Designing a nanobody against the Gcv operon activator

The target is the Gcv operon activator from Gammaproteobacteria, possibly a single domain of it: MLKHWPPLNALRGFEAAARLGSFHQAASELHLTQSAISQQIRSLEAYLEQPLFFRSGRSVSLTDAGQDLYSTAQVMLQQLAVGIRRLDQYRKPNQLIVNTTPAFARHWAAAQPGGL

The starting nanobody, numbered sequentially along its chain: QVQLVESGGGLVQPGGSLRLSCAASGFTVGDYYMAWFRQAPGKEREGVSWLRARTDRTTYVDSVKDRFTISRHNANNTVYLQMNMLKPEDTAIYYCAAIVRPSSGTYGDFEDYWGQGTQVTVSS

In silico complex, binder last:
Amino acid sequence: MLKHWPPLNALRGFEAAARLGSFHQAASELHLTQSAISQQIRSLEAYLEQPLFFRSGRSVSLTDAGQDLYSTAQVMLQQLAVGIRRLDQYRKPNQLIVNTTPAFARHWAAAQPGGL
Amino acid sequence: QVQLVESGGGLVQPGGSLRLSCAASGFTVGDYYMAWFRQAPGKEREGVSWLRARTDRTTYVDSVKDRFTISRHNANNTVYLQMNMLKPEDTAIYYCAAIVRPSSGTYGDFEDYWGQGTQVTVSS
Repeated sequence: MLKHWPPLNALRGFEAAARLGSFHQAASELHLTQSAISQQIRSLEAYLEQPLFFRSGRSVSLTDAGQDLYSTAQVMLQQLAVGIRRLDQYRKPNQLIVNTTPAFARHWAAAQPGGL
Repeated sequence: QVQLVESGGGLVQPGGSLRLSCAASGFTVGDYYMAWFRQAPGKEREGVSWLRARTDRTTYVDSVKDRFTISRHNANNTVYLQMNMLKPEDTAIYYCAAIVRPSSGTYGDFEDYWGQGTQVTVSS
């Protein structure tokens, strides 16, 4: 385990900026300001004590450390997404948990929008 | 005033060699994170090689490992890219870049500078 953790909420901003090649586009995707994305990136770079991007012009390019972190961030976020989708198994089954009466169970299954 | 000027590009046959130079002014190349990038026609710019500040630690993209060597020469304030065993897929405009931290800044307050590029063409 790390002795001190990096700003983990900034990893999402970092991944989007790296994937899109643009702080502006990352901010748009995440519904944040460009200033907030820039500050998330600066906080990661401060924690790591090294740059993650070259920032010339309208686009950004990764450093070697940035490429390594990008690969890690993509794997981490993908695993988190899989885990979150797996939590759907703990929602009420469409027929069993709501089936204290047969009519109730059928209506629950039909009416629940995310209940598949 | 920071300036990076690339030179040494040209036309070369497959299997040949070139040495690119990146002459820097306005800063000392040993103090900054230096890199070479390349952009082939119709493709996005990609990193090729990186050289860390204040050390001789180097990193390469897999496609050029064991063929390219990045180095710096502090006496003439120049970074080099020695390119051996050149292939047609190495054809691109090559760019030198530097990341500097402002003297009054902290980690995370980096600025970057780029050269104008030098063309490398590998064809028979």

All structures and binding outcomes here are predictions from modeling, not measurements.

1. Problem: What happens if we mutate the binder's isoleucine 99 to valine in CDR3? Solution: Predicted affinity is essentially unchanged, and the starting design remains the parent. Valine is one carbon smaller but still rests against the target's Pro51 and Phe54, apparently supplying enough hydrophobic surface.

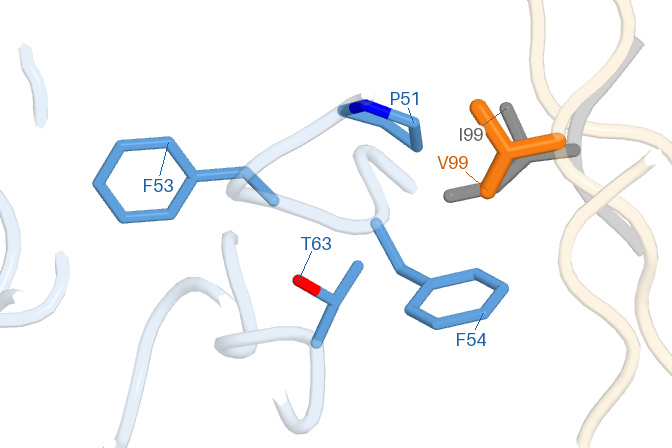
Isoleucine 99 to valine near target Pro51 and Phe54, with the old side chain gray, the new one orange and target residues blue. These views use one predicted model apiece and draw its polar contacts as dashes; a bond that most other predictions lack is treated as absent in the text.

2. Problem: What about serine 104 to glycine, also in CDR3? Solution: The mutation is computed to be neutral and is not kept. Neither residue touches the target consistently. Elsewhere, binder Trp50 gains a hydrogen bond to the backbone of target Leu62, and binder Trp114 meets target Arg55, without evident benefit.

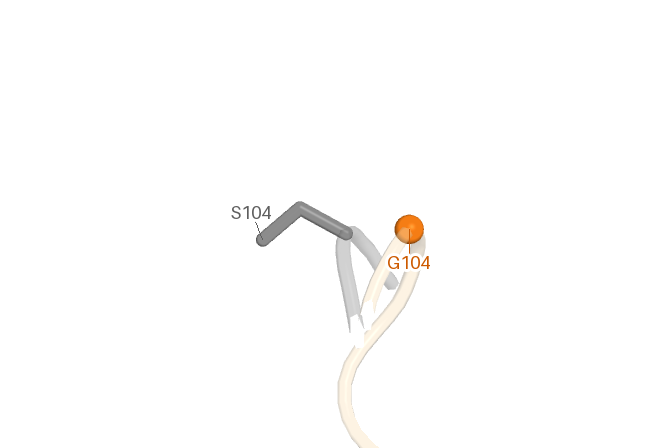
Serine 104 to glycine, with the old binder laid onto the new pose and no target residue close enough to draw.

3. Problem: How does CDR3 take alanine 98 to glycine, isoleucine 99 to valine and aspartate 109 to phenylalanine together? Solution: Predicted affinity is far lower, and no reliable binding arrangement emerges. Valine 99 is tolerated alone, so suspicion falls on the other mutations or the combination. Ala98 and Asp109 only graze target Phe54 and Arg42, respectively, but may help shape the loop.

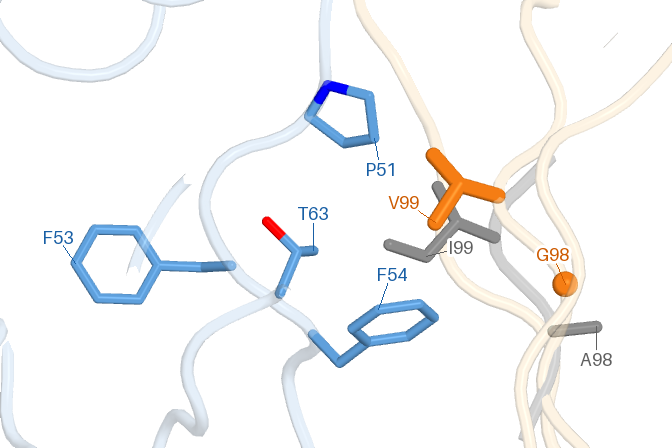
Alanine 98 to glycine and isoleucine 99 to valine near target Pro51, Phe53 and Phe54.

4. Problem: What follows from alanine 35 to valine in CDR1? Solution: This is computed to be strongly unfavorable, leaving the complex poorly defined. The parent's Ala35 lies against target Phe54, and two extra methyl groups probably crowd that ring.

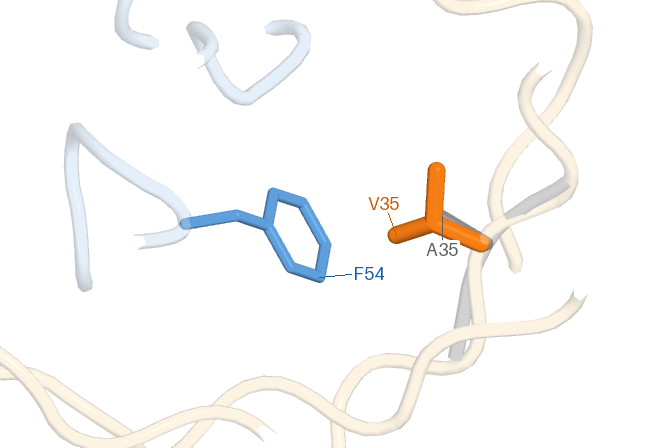
Alanine 35 to valine beside target Phe54, laid onto the parent's pose.

5. Problem: Suppose we combine alanine 53 to proline and arginine 54 to asparagine in CDR2 with phenylalanine 110 to tryptophan in CDR3? Solution: Predicted affinity is higher, and this design becomes the parent. Binder positions 53 and 54 make no lasting target contact before or after. Trp110 keeps phenylalanine's contacts with target Gln50 and Pro51, loses Glu45, and hydrogen-bonds through its own backbone to target Arg42. The larger ring may help, but so might a reshaped CDR2.

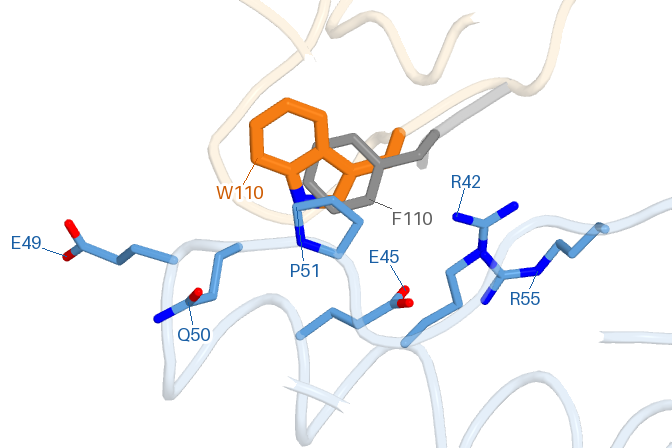
Phenylalanine 110 to tryptophan near target Arg42, Glu45, Gln50 and Pro51.

6. Problem: What is the effect of threonine 59 to glycine in CDR2, with isoleucine 99 to glycine and tyrosine 107 to arginine in CDR3? Solution: Predicted affinity is much lower, with no credible complex. The glycines remove side chains that hydrogen-bond to target Asp64 and cover target Pro51 and Phe54. Arginine could in principle pair with target Glu49, which Tyr107 leans on, but its own effect cannot be separated.

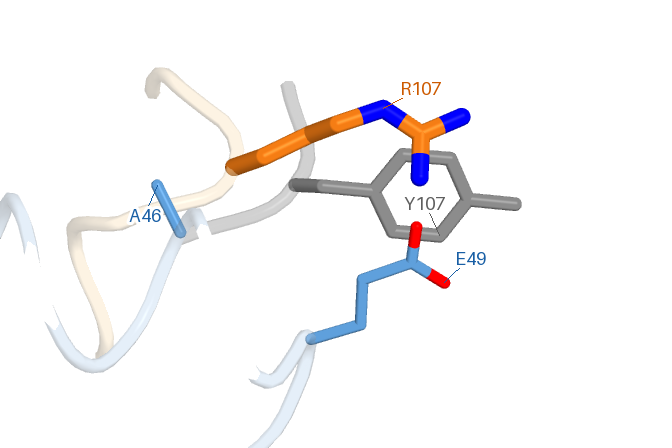
Tyrosine 107 to arginine near target Ala46 and Glu49, laid onto the parent's pose.

7. Problem: How do isoleucine 99 to leucine, tyrosine 107 to asparagine and tryptophan 110 to leucine fare? Solution: The set is computed to be highly unfavorable, and the binder's placement becomes uncertain. CDR3 loses the aromatic rings that meet target Glu49, Gln50 and Pro51, while the branching changes beside target Phe54. Any of these could contribute.

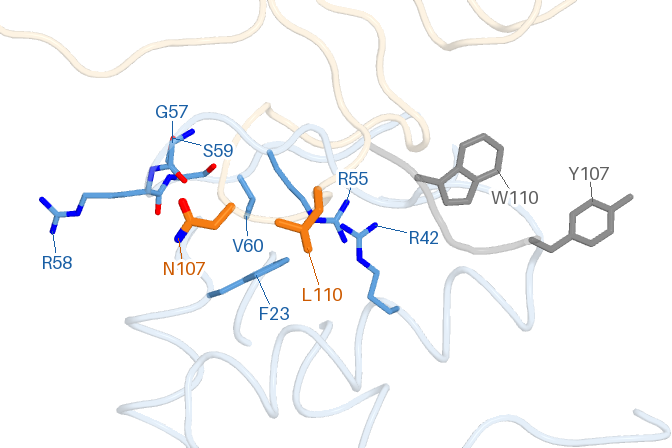
Tryptophan 110 to leucine and tyrosine 107 to asparagine, laid onto the parent's pose, with target Phe23, Arg42 and Arg55 among the residues drawn.

8. Problem: What does the binder's tryptophan 50 to glutamine do in CDR2? Solution: The mutation is computed to be favorable, giving a new parent. Tryptophan touches target Phe54 and hydrogen-bonds to Asp64. Glutamine keeps Phe54, adds Thr63, and hydrogen-bonds to the target backbone at Leu62 and Asp64. Its slender amide, both donor and acceptor, seems well matched to this exposed backbone.

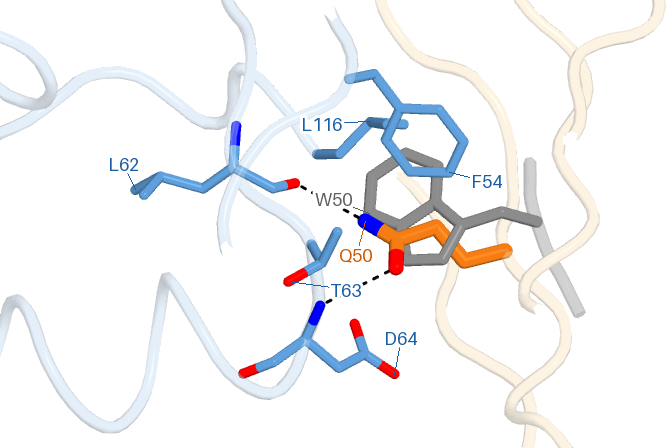
Tryptophan 50 to glutamine near target Phe54, Leu62, Thr63 and Asp64.

9. Problem: Where do tyrosine 33 to arginine, arginine 52 to lysine and aspartate 112 to glutamate lead, one in each CDR? Solution: Predicted affinity is far lower, and the model finds no convincing fit. In the parent, Tyr33 lies on target Pro51 and Thr63 and bonds to the Ala65 backbone. Arg52 forms a salt bridge with target Asp64, and Asp112 bonds to the backbone of target Arg55. All are altered at once, so the cause stays open.

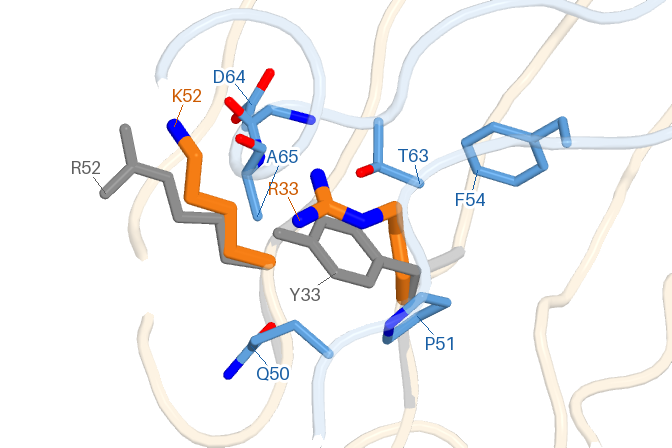
Tyrosine 33 to arginine and arginine 52 to lysine near target Pro51, Thr63 and Asp64, laid onto the parent's pose.

10. Problem: And threonine 59 to valine, glycine 108 to valine and aspartate 112 to methionine? Solution: Predicted affinity is about level, so the parent stays. Val59 and Met112 still touch the target but lose the hydrogen bonds to its Asp64 and Arg55, and position 108 no longer brushes target Ala46. Binder Arg45, Ala97 and Trp110 also lose interactions. A new salt bridge from binder Asp109 to target Arg42 may compensate.

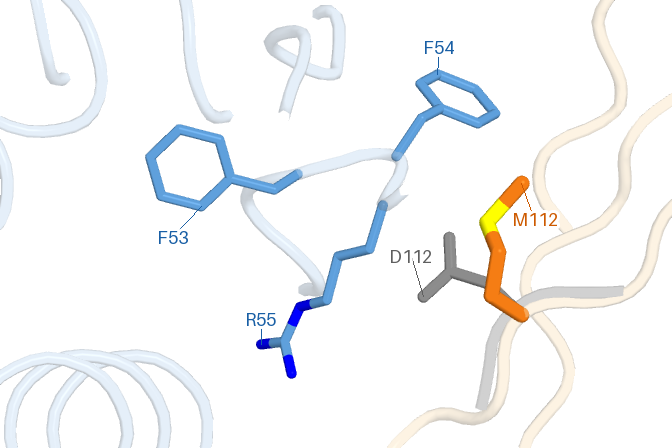
Aspartate 112 to methionine near target Phe53, Phe54 and Arg55.

11. Problem: What if the binder's glutamine 50 goes to lysine? Solution: This is computed to be very unfavorable. Lysine keeps its contacts with target Phe54 and Leu62 and gains a salt bridge with Asp64, but gives up Thr63 and the bond to Asp64's backbone. With binder Arg52 already pairing with Asp64, another partly buried positive charge may cost more than it returns.

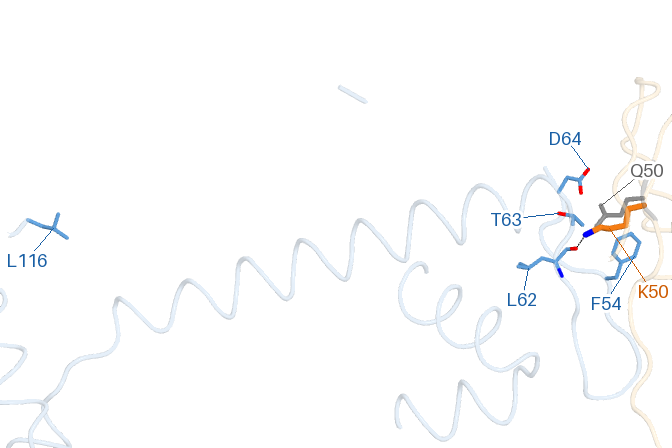
Glutamine 50 to lysine near target Phe54, Leu62, Thr63 and Asp64.

12. Problem: What comes of tyrosine 33 to glutamine, alanine 35 to valine and aspartate 112 to isoleucine? Solution: Predicted affinity is sharply lower, with no dependable structure for the complex. Valine 35 alone has this effect in design 4, so crowding of target Phe54 may suffice. Losing the tyrosine ring over target Pro51 could add to it.

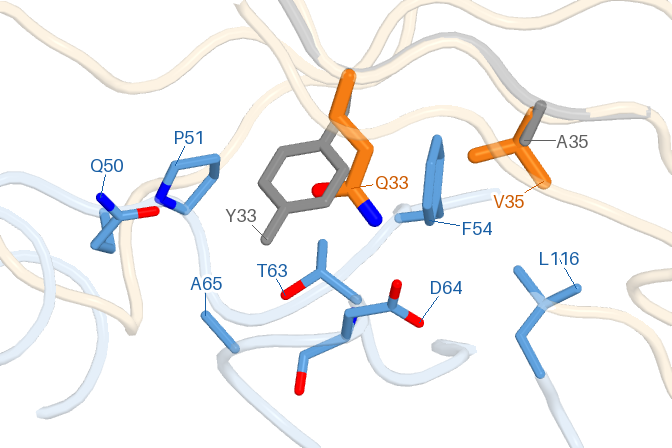
Tyrosine 33 to glutamine and alanine 35 to valine near target Pro51, Phe54 and Thr63, laid onto the parent's pose.

13. Problem: How does arginine 52 to lysine behave alone? Solution: Predicted affinity is lower. Both side chains lie against target Asp64 and form a salt bridge, so the contacts do not explain the drop. Arginine's flat guanidinium group may simply grip the carboxylate better.

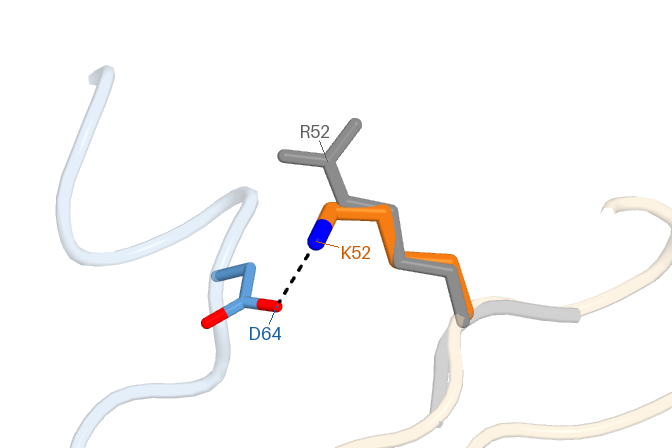
Arginine 52 to lysine beside target Asp64.

14. Problem: What do tyrosine 33 to phenylalanine, alanine 97 to asparagine and aspartate 112 to threonine produce? Solution: The combination is computed to be strongly unfavorable. Phe33 keeps broad contact but lacks the hydroxyl to bond with the backbone of target Ala65. Asn97 hardly reaches target Phe54, where alanine sits snugly. Thr112 only skims target Arg55, and binder Arg45, Trp110 and Trp114 lose interactions too, suggesting a general loosening.

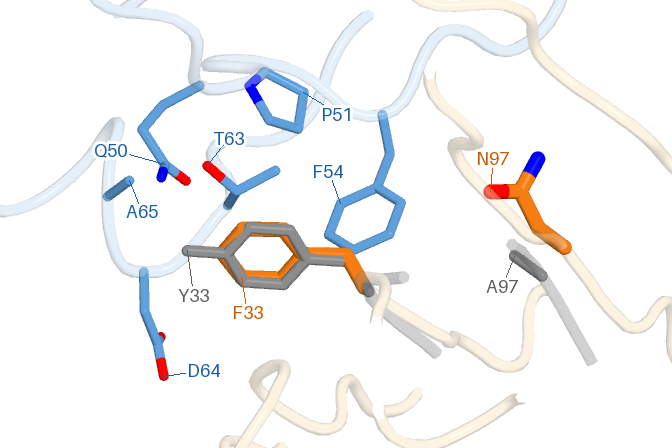
Tyrosine 33 to phenylalanine and alanine 97 to asparagine near target Pro51, Phe54 and Ala65.

15. Problem: What does aspartate 112 to threonine do by itself? Solution: Predicted affinity is higher, and the design becomes the parent. Like aspartate, threonine touches target Phe54 and Arg55 and bonds to the Arg55 backbone, so the contacts leave the gain unexplained. A small, uncharged polar group may be easier to bury here. The loss in design 14 therefore probably involves position 33 or 97.

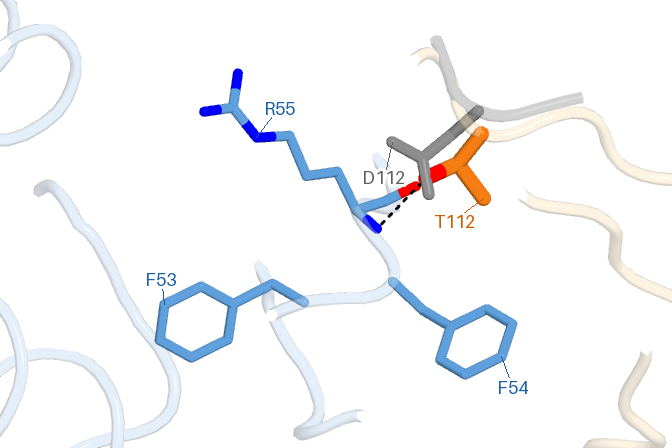
Aspartate 112 to threonine near target Phe53, Phe54 and Arg55.

16. Problem: What results from tryptophan 110 to serine? Solution: Predicted affinity is much lower, and the binder has no well-defined placement. In the parent, the indole spans target Glu45, Gln50 and Pro51, a surface serine is presumably too small to cover.

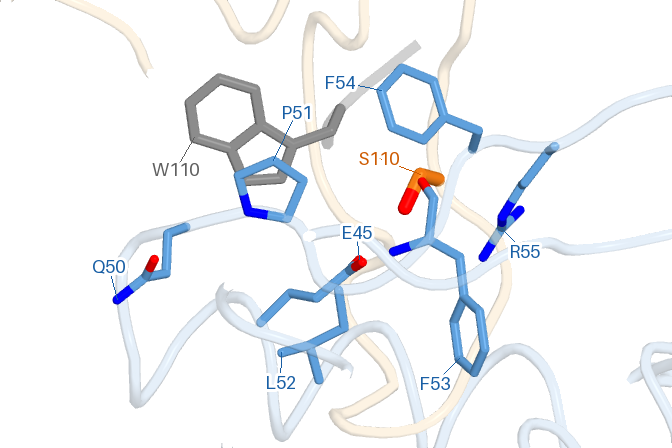
Tryptophan 110 to serine near target Glu45, Gln50 and Pro51, laid onto the parent's pose.

The best is design 15, with a confidently modeled interface and far higher predicted affinity than the start. It carries Gln50, Pro53, Asn54, Trp110 and Thr112: QVQLVESGGGLVQPGGSLRLSCAASGFTVGDYYMAWFRQAPGKEREGVSQLRPNTDRTTYVDSVKDRFTISRHNANNTVYLQMNMLKPEDTAIYYCAAIVRPSSGTYGDWETYWGQGTQVTVSS

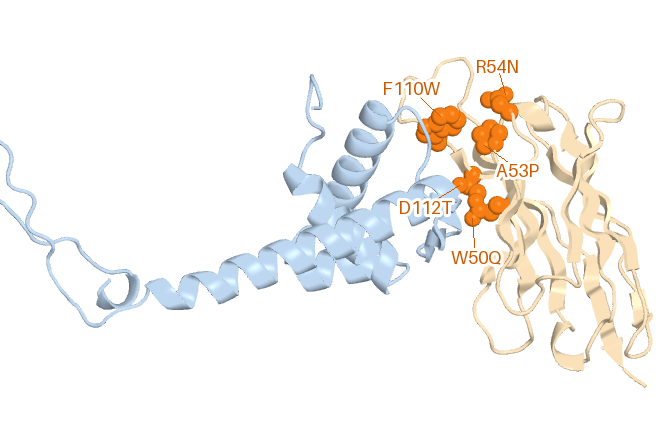
The final complex, with the target pale blue, the binder pale orange and side chains that differ from the start as orange spheres.

The predictions favor a close hydrophobic fit around target Phe54, with small alanines at binder positions 35 and 97, Phe37 alongside, and isoleucine or valine at 99. They favor aromatics around target Pro51: Tyr33, which also bonds to the Ala65 backbone, and a large ring at 110. Binder Tyr107 covers target Ala46 and Glu49.

At the polar edges, they favor neutral glutamine at binder position 50 for the target's Leu62 and Asp64 backbone, with Arg52 and Thr59 engaging the Asp64 side chain. Binder Thr112 and Trp114 bond to the backbone of target Arg55, and Arg45 to target Ser56. The computed results argue against extra bulk at binder position 35, lysine at 50 or 52, and a small side chain at 110.